The target is the GAK system XXXCH domain-containing protein, from Bacteria; the sequence used here may be a single domain of it.

Target sequence: MLESKKRMSQYYSDLKSALEKGKGDPETIFRDFEKASRDFLGETGKVPREVGDDFLKQVARVGAKIKAGDLAGAREEYGALKDRKKSCHNEYKD

The binder is a nanobody, numbered sequentially along its chain, and it serves as the first template. Starting sequence: QVQLVESGGGLVQAGGSLTLSCVASGRNLYAYSMGWFRQAPGKEREFVAAITSVDGTTNYADSVKGRFTISRDDAKNTVYLQMNSLKPEETAVYYCAAAGTEIDSPPEEEYDYWGQGTQVTVSS

Computed backbone of the complex, before any changes:
């Protein structure tokens, strides 16, 4: 398993805790999640371009809500990430 | 790992133009925000231009705004810097860099991957 995939999954979970339970700083955790996600997409080569693009657009929506301080909106956009993250990780498998 | 290779540098007279290219191998550049930096001898490296991955938003240092254009062609895994109306003070090594976050005006420390640089020399 790529190290970036492991980091992506960990920060995804940390971000959920920050948005739903107030655990940690959502802006810092989001930045780490985004870095891990982009490294995974850059490294793997196996995720179809359109799947990766769609995922990154959704990540940007979450980031925009967090930057605006709209945590309720961030939780909604975070909810939309789940299936997209699964699609990226499933496409990594042979 | 990302390997970034710059090209297109050289000697040009003041008022001239150059196009720099940055080609990535082994990685999908579409996943990254891309930037150009430059460093003159004895000076600190400075930001020149950046382009985001999500919507292609560009940002420029004030000193180059209106004269330089950054663009990307993700199908060719390449980023470009078109430099027009070059001035002698723009003599420097120009570096391509990739960032793992969406950055519109980057602190240099947010860029994780760097090329080796290409020399641009602008004679007066």
């Amino acid at each position: 398993m790529l190290e970036s995939k492991k980091r992506m999954s960990q920060y995804y979970s940390d971000l959920k805790s920050a948005l739903e339970k107030g655990k940690g700083d959502p802006e810092t955790i989001f930045r780490d999640f985004e870095k891990a996600s982009r490294d995974f997409l850059g490294e793997t080569g196996k995720v179809p371009r359109e799947v990766g693009d769609d995922f990154l657009k959704q990540v940007a929506r979450v980031g925009a809500k967090i930057k605006a301080g709209d945590l309720a909106g961030a939780r909604e956009e975070y909810g939309a990430l789940k299936d997209r993250k699964k699609s990226c990780h499933n496409e990594y498998k042979d | 790992q990302v390997q970034l290779v710059e090209s297109g540098g050289g000697l040009v007279q003041a008022g001239g133009s150059l196009t720099l290219s940055c080609v990535a191998s082994g990685r999908n550049l579409y996943a990254y925000s891309m930037g150009w930096f430059r460093q003159a001898p004895g000076k600190e490296r400075e930001f020149v231009a950046a382009i985001t991955s999500v919507d292609g938003t560009t940002n420029y240092a004030d000193s180059v705004k209106g004269r330089f254009t950054i663009s990307r062609d993700d199908a060719k895994n390449t980023v470009y810097l078109q430099m027009n109306s070059l001035k002698p003070e723009e003599t420097a090594v120009y570096y391509c860099a990739a960032a793992g976050t969406e950055i519109d005006s980057p602190p240099e420390e947010e860029y994780d991957y760097w090329g080796q640089g290409t020399q641009v020399t602008v004679s007066s």

Every structure and every binding outcome described here is computed, and none has been measured.

The first design makes the replacement Y30L in CDR1. It is predicted to be strongly deleterious, so the template stays as it is. In the template, Y30 lies against R49, a basic residue in a target helix. With leucine there, the model settles on no reliable placement for the side chain, so no new contact can be read. Leucine is nonpolar but not aromatic, and the loss of the flat ring is a plausible reason for the drop.

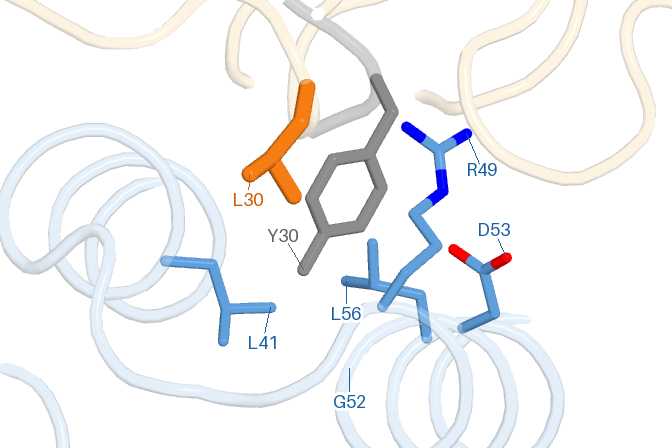
Y30L in close-up, with the old side chain in gray, the new one in orange and target residues L41, R49, G52, D53 and L56 in blue. Only one of the repeated predictions is pictured each time, with dashes for its possible hydrogen bonds; the text counts only contacts that most of the models share.

The next design combines two replacements, Y30F in CDR1 and G100P in CDR3. The pair is predicted to be beneficial, and both changes are carried into the template. F30 keeps the contact with target R49 and extends it to G52. At position 100, glycine has only marginal contact with target E34, K35 and R38, whereas proline rests against K35 and R38. The framework residue D74 also gains packing against R49. Both new side chains offer nonpolar surface, which may help, but the two were made together, so the gain can't be assigned to either.

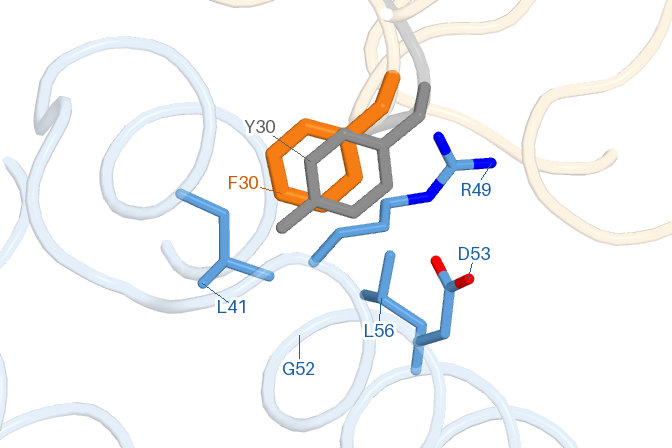
The Y30F replacement, shown with target residues L41, R49, G52, D53 and L56.

E102Y, in CDR3, follows. Predicted binding is far stronger, and the replacement joins the template. E102 forms a salt bridge with target R38, and this is given up. In exchange, Y102 lies against target F30, E34, A60, G63 and A64, and its side chain hydrogen-bonds to the backbone of G63 and A64. Its own backbone hydrogen-bonds to E34. Elsewhere, the binder's F30 now reaches target L41, and V54 reaches D53. The likely reason is that a large aromatic side chain suits this mostly small, nonpolar patch better than a charged one does.

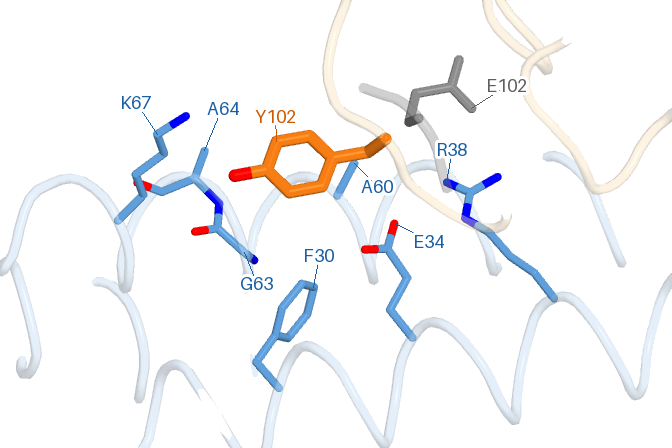
The E102Y replacement beside target residues F30, E34, R38, A60, G63, A64 and K67.

The next design replaces a CDR2 residue, V54R. It is predicted to be strongly deleterious, and the template keeps its valine. V54 sits against target D53, L56 and K57, which lie together on a helix. R54 finds no lasting contact with the target, even though acidic D53 is close by. Contacts at other positions go too: F30 with G52, D74's packing on R49, and Y102's hydrogen bond to the backbone of A64. A long, charged side chain seems a poor substitute for a compact nonpolar one here.

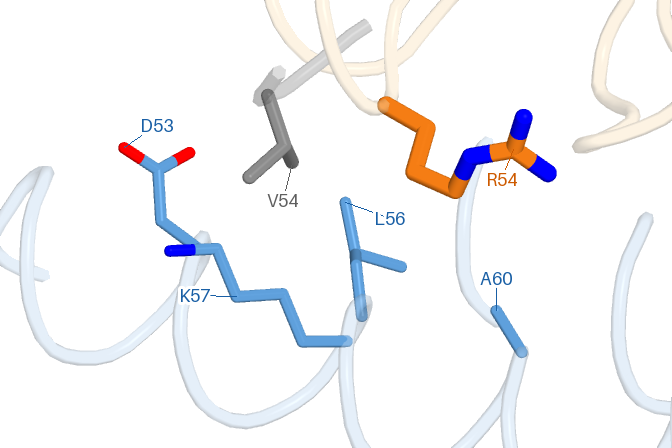
The V54R replacement, with target residues D53, L56, K57 and A60 drawn.

Y32H returns to CDR1. Predicted binding is much weaker, and Y32 is kept. In the template, this tyrosine packs against target R38 and hydrogen-bonds to D39, so it meets a basic and an acidic residue side by side. H32 has no placement the model can trust. Histidine can also form hydrogen bonds, but it is smaller and lacks tyrosine's hydroxyl group, which probably matters next to D39.

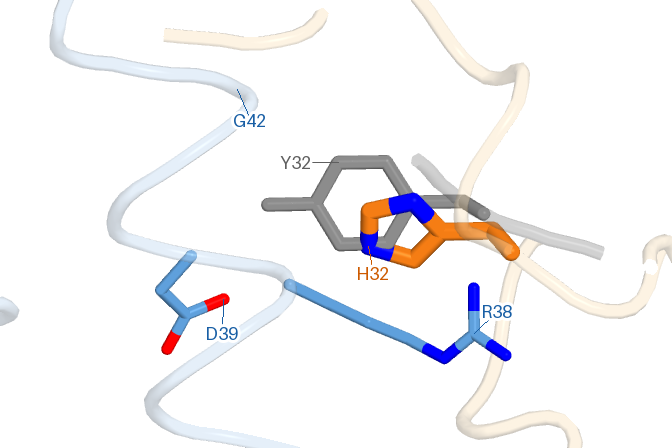
The Y32H replacement near target residues R38, D39 and G42.

The next design is F30S, at the CDR1 position that now holds phenylalanine. It is predicted to be strongly deleterious, and the template does not change. F30 touches target L41, R49 and G52, while the serine has no reliable modelled position. Serine is small and polar, so it can't supply the broad nonpolar surface that phenylalanine lays over these residues. Together with Y30L, this suggests that the site needs more than a small side chain, and more than a merely nonpolar one.

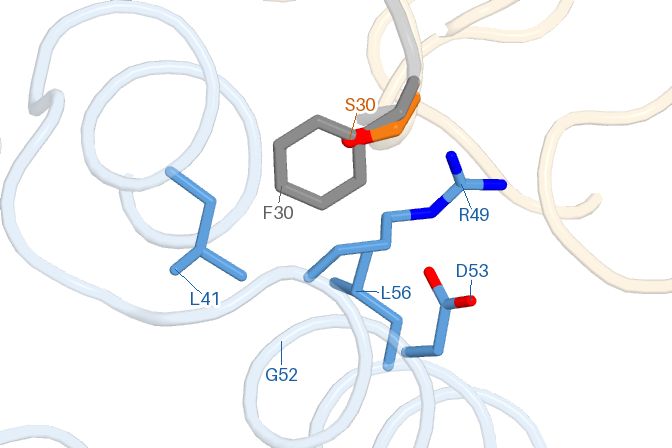
F30S laid onto the earlier design's pose, with target residues L41, R49, G52, D53 and L56.

T101Y changes CDR3 next to the tyrosine already at 102. It is predicted to be beneficial, and it enters the template. T101 makes only slight contact with target E34 and R38; Y101 lies against R31, E34 and K35. There is a cost nearby, as P100 loses its contact with R38 and Y102 loses its packing on target F30 and E34. The wider reach of the larger aromatic side chain probably outweighs those losses.

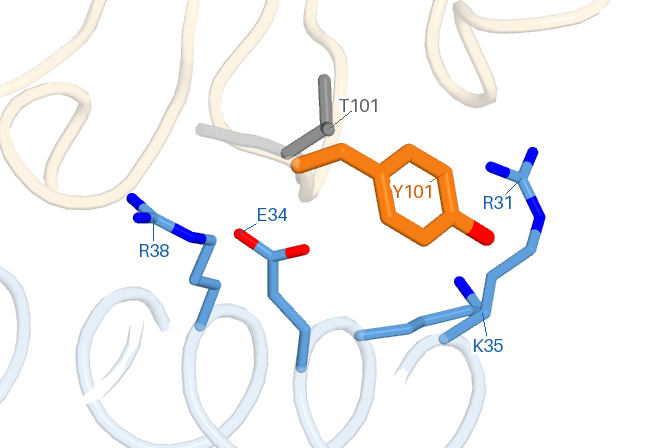
The T101Y replacement, with target residues R31, E34, K35 and R38.

F30S is now made again, this time with Y101 in the template. It is once more predicted to be strongly deleterious, and F30 remains. In this template, F30 touches target L56 as well as L41, R49 and G52, and again the serine can't be placed with confidence. The new tyrosine at 101 does not make up for the missing ring at 30. The same explanation holds: a small polar side chain leaves this largely nonpolar contact unfilled.

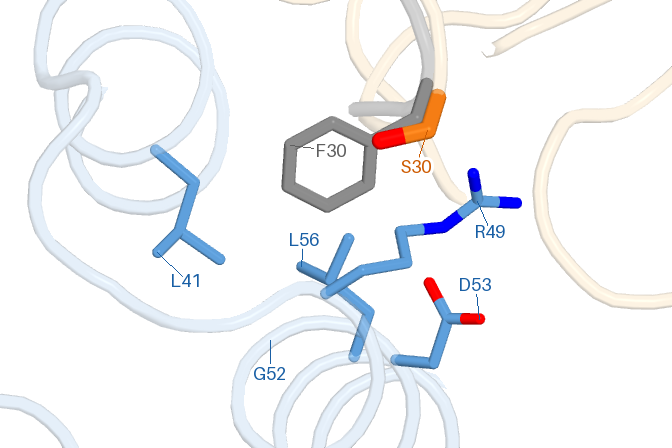
F30S on the template with Y101, laid onto the earlier design's pose beside target residues L41, R49, G52, D53 and L56.

N28R is a replacement near the start of CDR1. Predicted binding is stronger, and the arginine is carried forward. N28 pairs backbone to backbone with target G42, and its side chain hydrogen-bonds to the backbone of T44. R28 keeps both and adds side-chain hydrogen bonds to the backbone of L41 and V47, around the loop that follows G42. Y32 loses its packing on G42. The gain plausibly comes from arginine's length and its several hydrogen-bonding groups, which let it reach more of the exposed backbone.

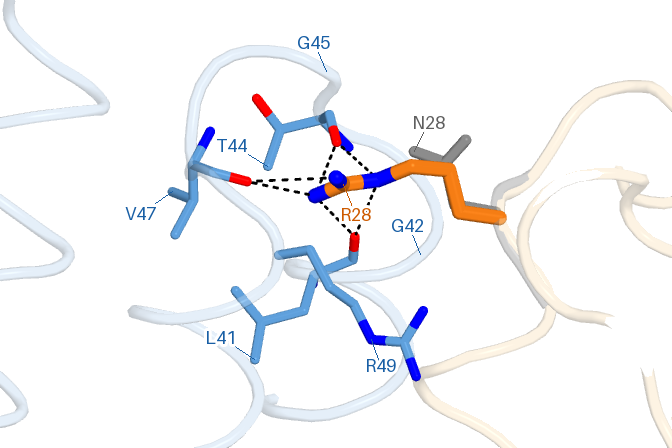
The N28R replacement at target residues L41, G42, T44, G45, V47 and R49.

The next design takes the CDR3 proline and makes P100Q. It is predicted to be strongly deleterious, and the proline stays. The contacts alone would not suggest this. Q100 still lies against target K35, and it adds packing and a hydrogen bond to D39. The one recorded loss is the hydrogen bond between Y113 and K35. That seems too little to account for so large a drop, so the cause remains open. The case is a useful warning that a new hydrogen bond in a model need not mean stronger predicted binding.

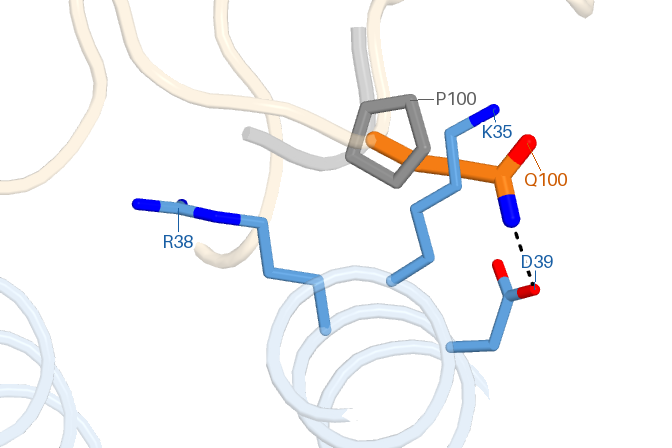
The P100Q replacement and target residues K35, R38 and D39.

Y101K tests a basic side chain in CDR3. It is predicted to be neutral, and the template keeps Y101. The lysine still packs against target R31 and E34 but no longer against K35. It also brings a positive charge close to the positive R31, and the binder's E110 loses its salt bridge with that same arginine. These changes look unfavorable, yet the prediction barely moves. Attraction between lysine and the acidic E34 may offset them, though the contacts do not settle the point.

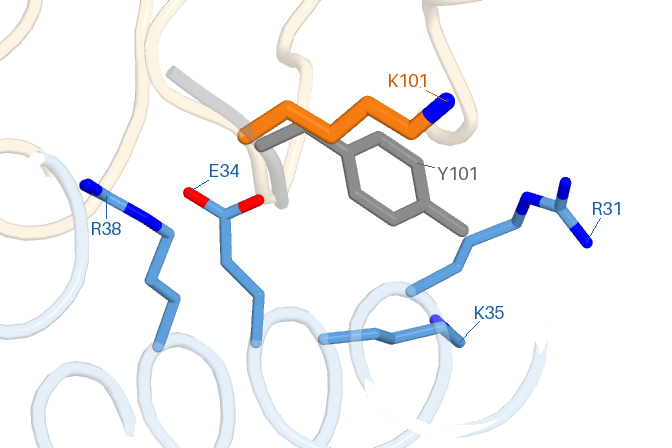
The Y101K replacement among target residues R31, E34, K35 and R38.

V54F puts an aromatic ring at the CDR2 position. Predicted binding is much weaker, and valine is retained. F54 touches the same target residues as V54 does: D53, L56 and K57. The listed contacts therefore don't explain the result. Phenylalanine is considerably bulkier than valine, so a tight fit at this site is a reasonable guess, but no more than that. Taken with V54R, the result suggests that neither a long charged side chain nor a large nonpolar one is a good stand-in for valine.

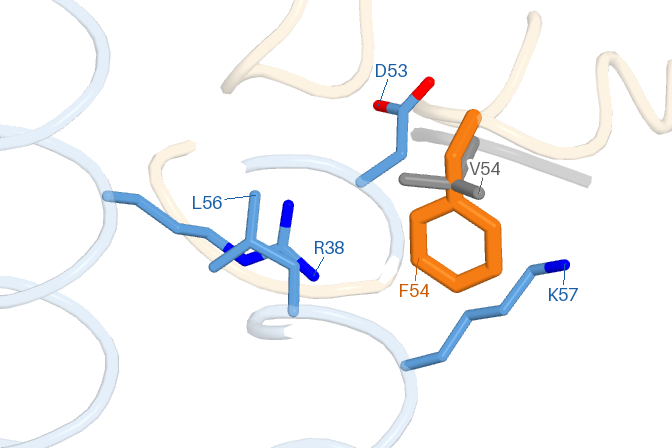
The V54F replacement, shown with target residues R38, D53, L56 and K57.

P100A trims the CDR3 proline to a smaller nonpolar residue. It is predicted to be deleterious, though less severely than P100Q, and P100 stays in the template. The alanine itself looks well placed, since it keeps the contact with target K35 and gains one with R38. The visible cost is next door, where Y101 loses its packing on E34 and K35. That loss may be why the prediction falls: a change at 100 can disturb the neighboring tyrosine even when its own contacts look sound.

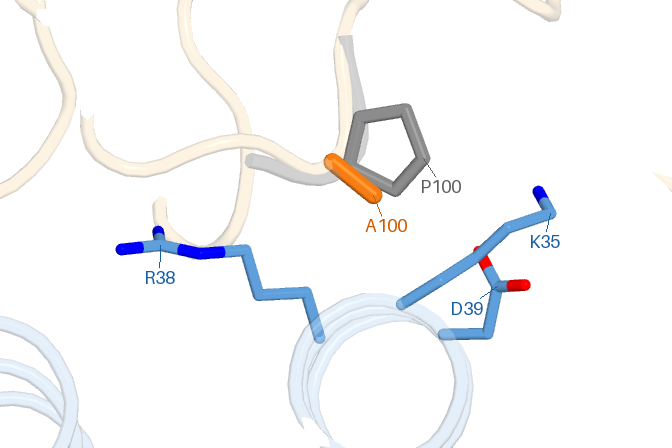
The P100A replacement facing target residues K35, R38 and D39.

The next design makes two CDR3 replacements together, Y101Q and Y113K. The pair is predicted to be strongly deleterious, and neither change is kept. Y101 packs against target R31, E34 and K35, while Y113 hydrogen-bonds to K35 and D39. Neither new side chain has a dependable modelled position. Two tyrosines that meet the target are lost at once, and K113 would also bring a positive charge toward K35. The design does not show how much of the drop belongs to each replacement.

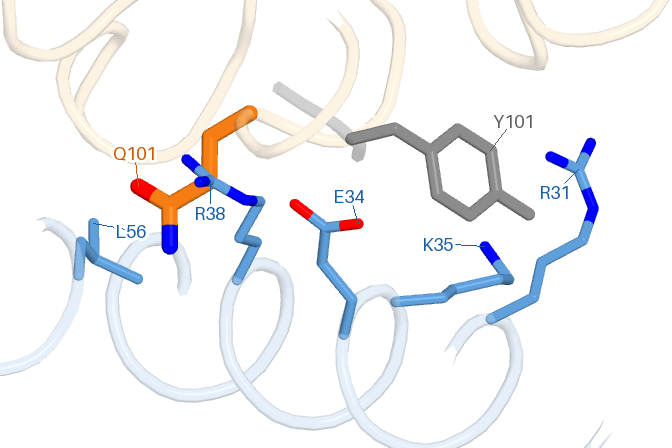
The Y101Q replacement laid onto the earlier design's pose, with target residues R31, E34, K35, R38 and L56.

Another CDR3 pair follows, P100E with Y101T. Predicted binding is much weaker, and the template stands. P100 rests on target K35, and Y101 covers R31, E34 and K35; neither E100 nor T101 can be placed with confidence. The threonine restores the residue found at 101 in the starting sequence, giving up the broad aromatic contact. The glutamate might have been expected to pair with K35, but no such contact can be read. Here too, the effects of the two changes can't be separated.

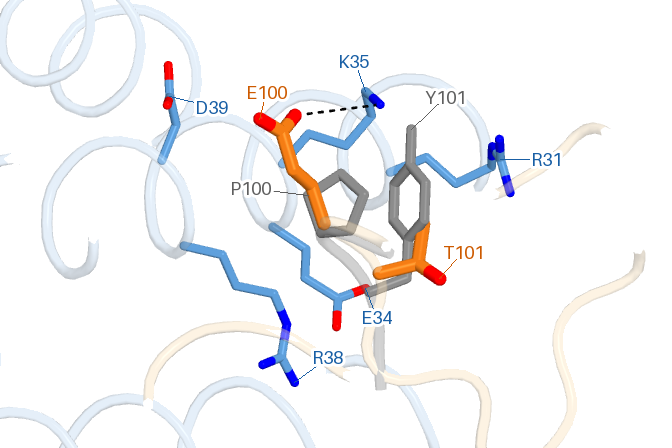
The P100E and Y101T replacements near target residues R31, E34, K35, R38 and D39.

Y32W exchanges one large aromatic CDR1 residue for another. It is predicted to be strongly deleterious, and Y32 is kept. The tyrosine packs against target R38 and hydrogen-bonds to D39, whereas the tryptophan has no reliable placement. Tryptophan retains aromatic surface but, like histidine, lacks the hydroxyl group. Both results fit the idea that this position needs that group as well as a ring.

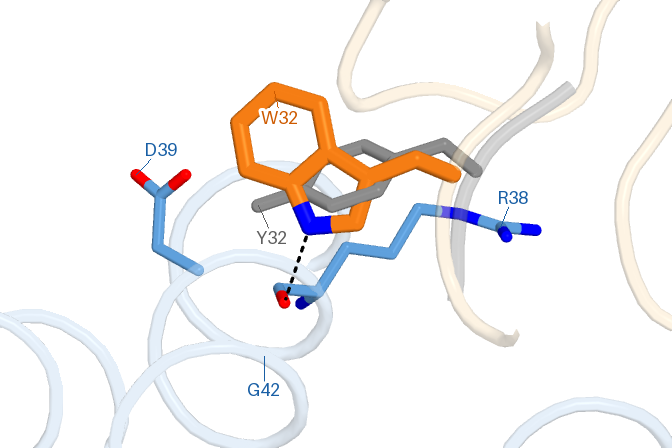
The Y32W replacement beside target residues R38, D39 and G42.

The best design overall is therefore the template that came out of N28R. It carries N28R, Y30F, G100P, T101Y and E102Y, and its predicted binding is far stronger than that of the starting nanobody. Its modelled interface is a confident one. Best sequence: QVQLVESGGGLVQAGGSLTLSCVASGRRLFAYSMGWFRQAPGKEREFVAAITSVDGTTNYADSVKGRFTISRDDAKNTVYLQMNSLKPEETAVYYCAAAPYYIDSPPEEEYDYWGQGTQVTVSS

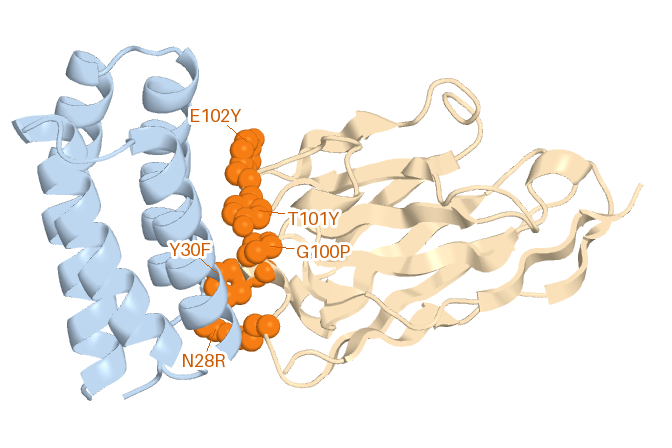
The whole complex of the best design, with the target in pale blue, the binder in pale orange and the side chains that differ from the start as orange spheres.

The predictions favor a binder that lays aromatic and compact nonpolar side chains on this target's helices and places polar groups where they can meet its charges and exposed backbone. In CDR1, position 30 favors phenylalanine against L41, R49 and G52; leucine, tried in place of the original tyrosine, and serine both fare badly. Position 32 favors tyrosine, which meets R38 and D39, over histidine or tryptophan. Position 28 favors arginine, whose side chain reaches the backbone of L41, T44 and V47.

In CDR2, position 54 favors valine against D53, L56 and K57, and both arginine and phenylalanine are best avoided. In CDR3, tyrosine at 102 gives a large predicted gain over glutamate near A60. Position 101 favors tyrosine over the original threonine, although lysine does about as well. Proline at 100 is preferred to alanine or glutamine, but its advantage over glycine was never tested alone. Y113, which contacts K35 and D39, is worth keeping, with the caution that it was changed only alongside Y101.

The target also presents many basic residues, and the model sets binder acids against them: D74 against R49, E110 against R31 and D112 against K35. These acids were never replaced, so their value is inferred from the modelled contacts alone. What the predictions warn against most clearly is giving up a well-fitted side chain for one that merely offers a new charge or hydrogen bond.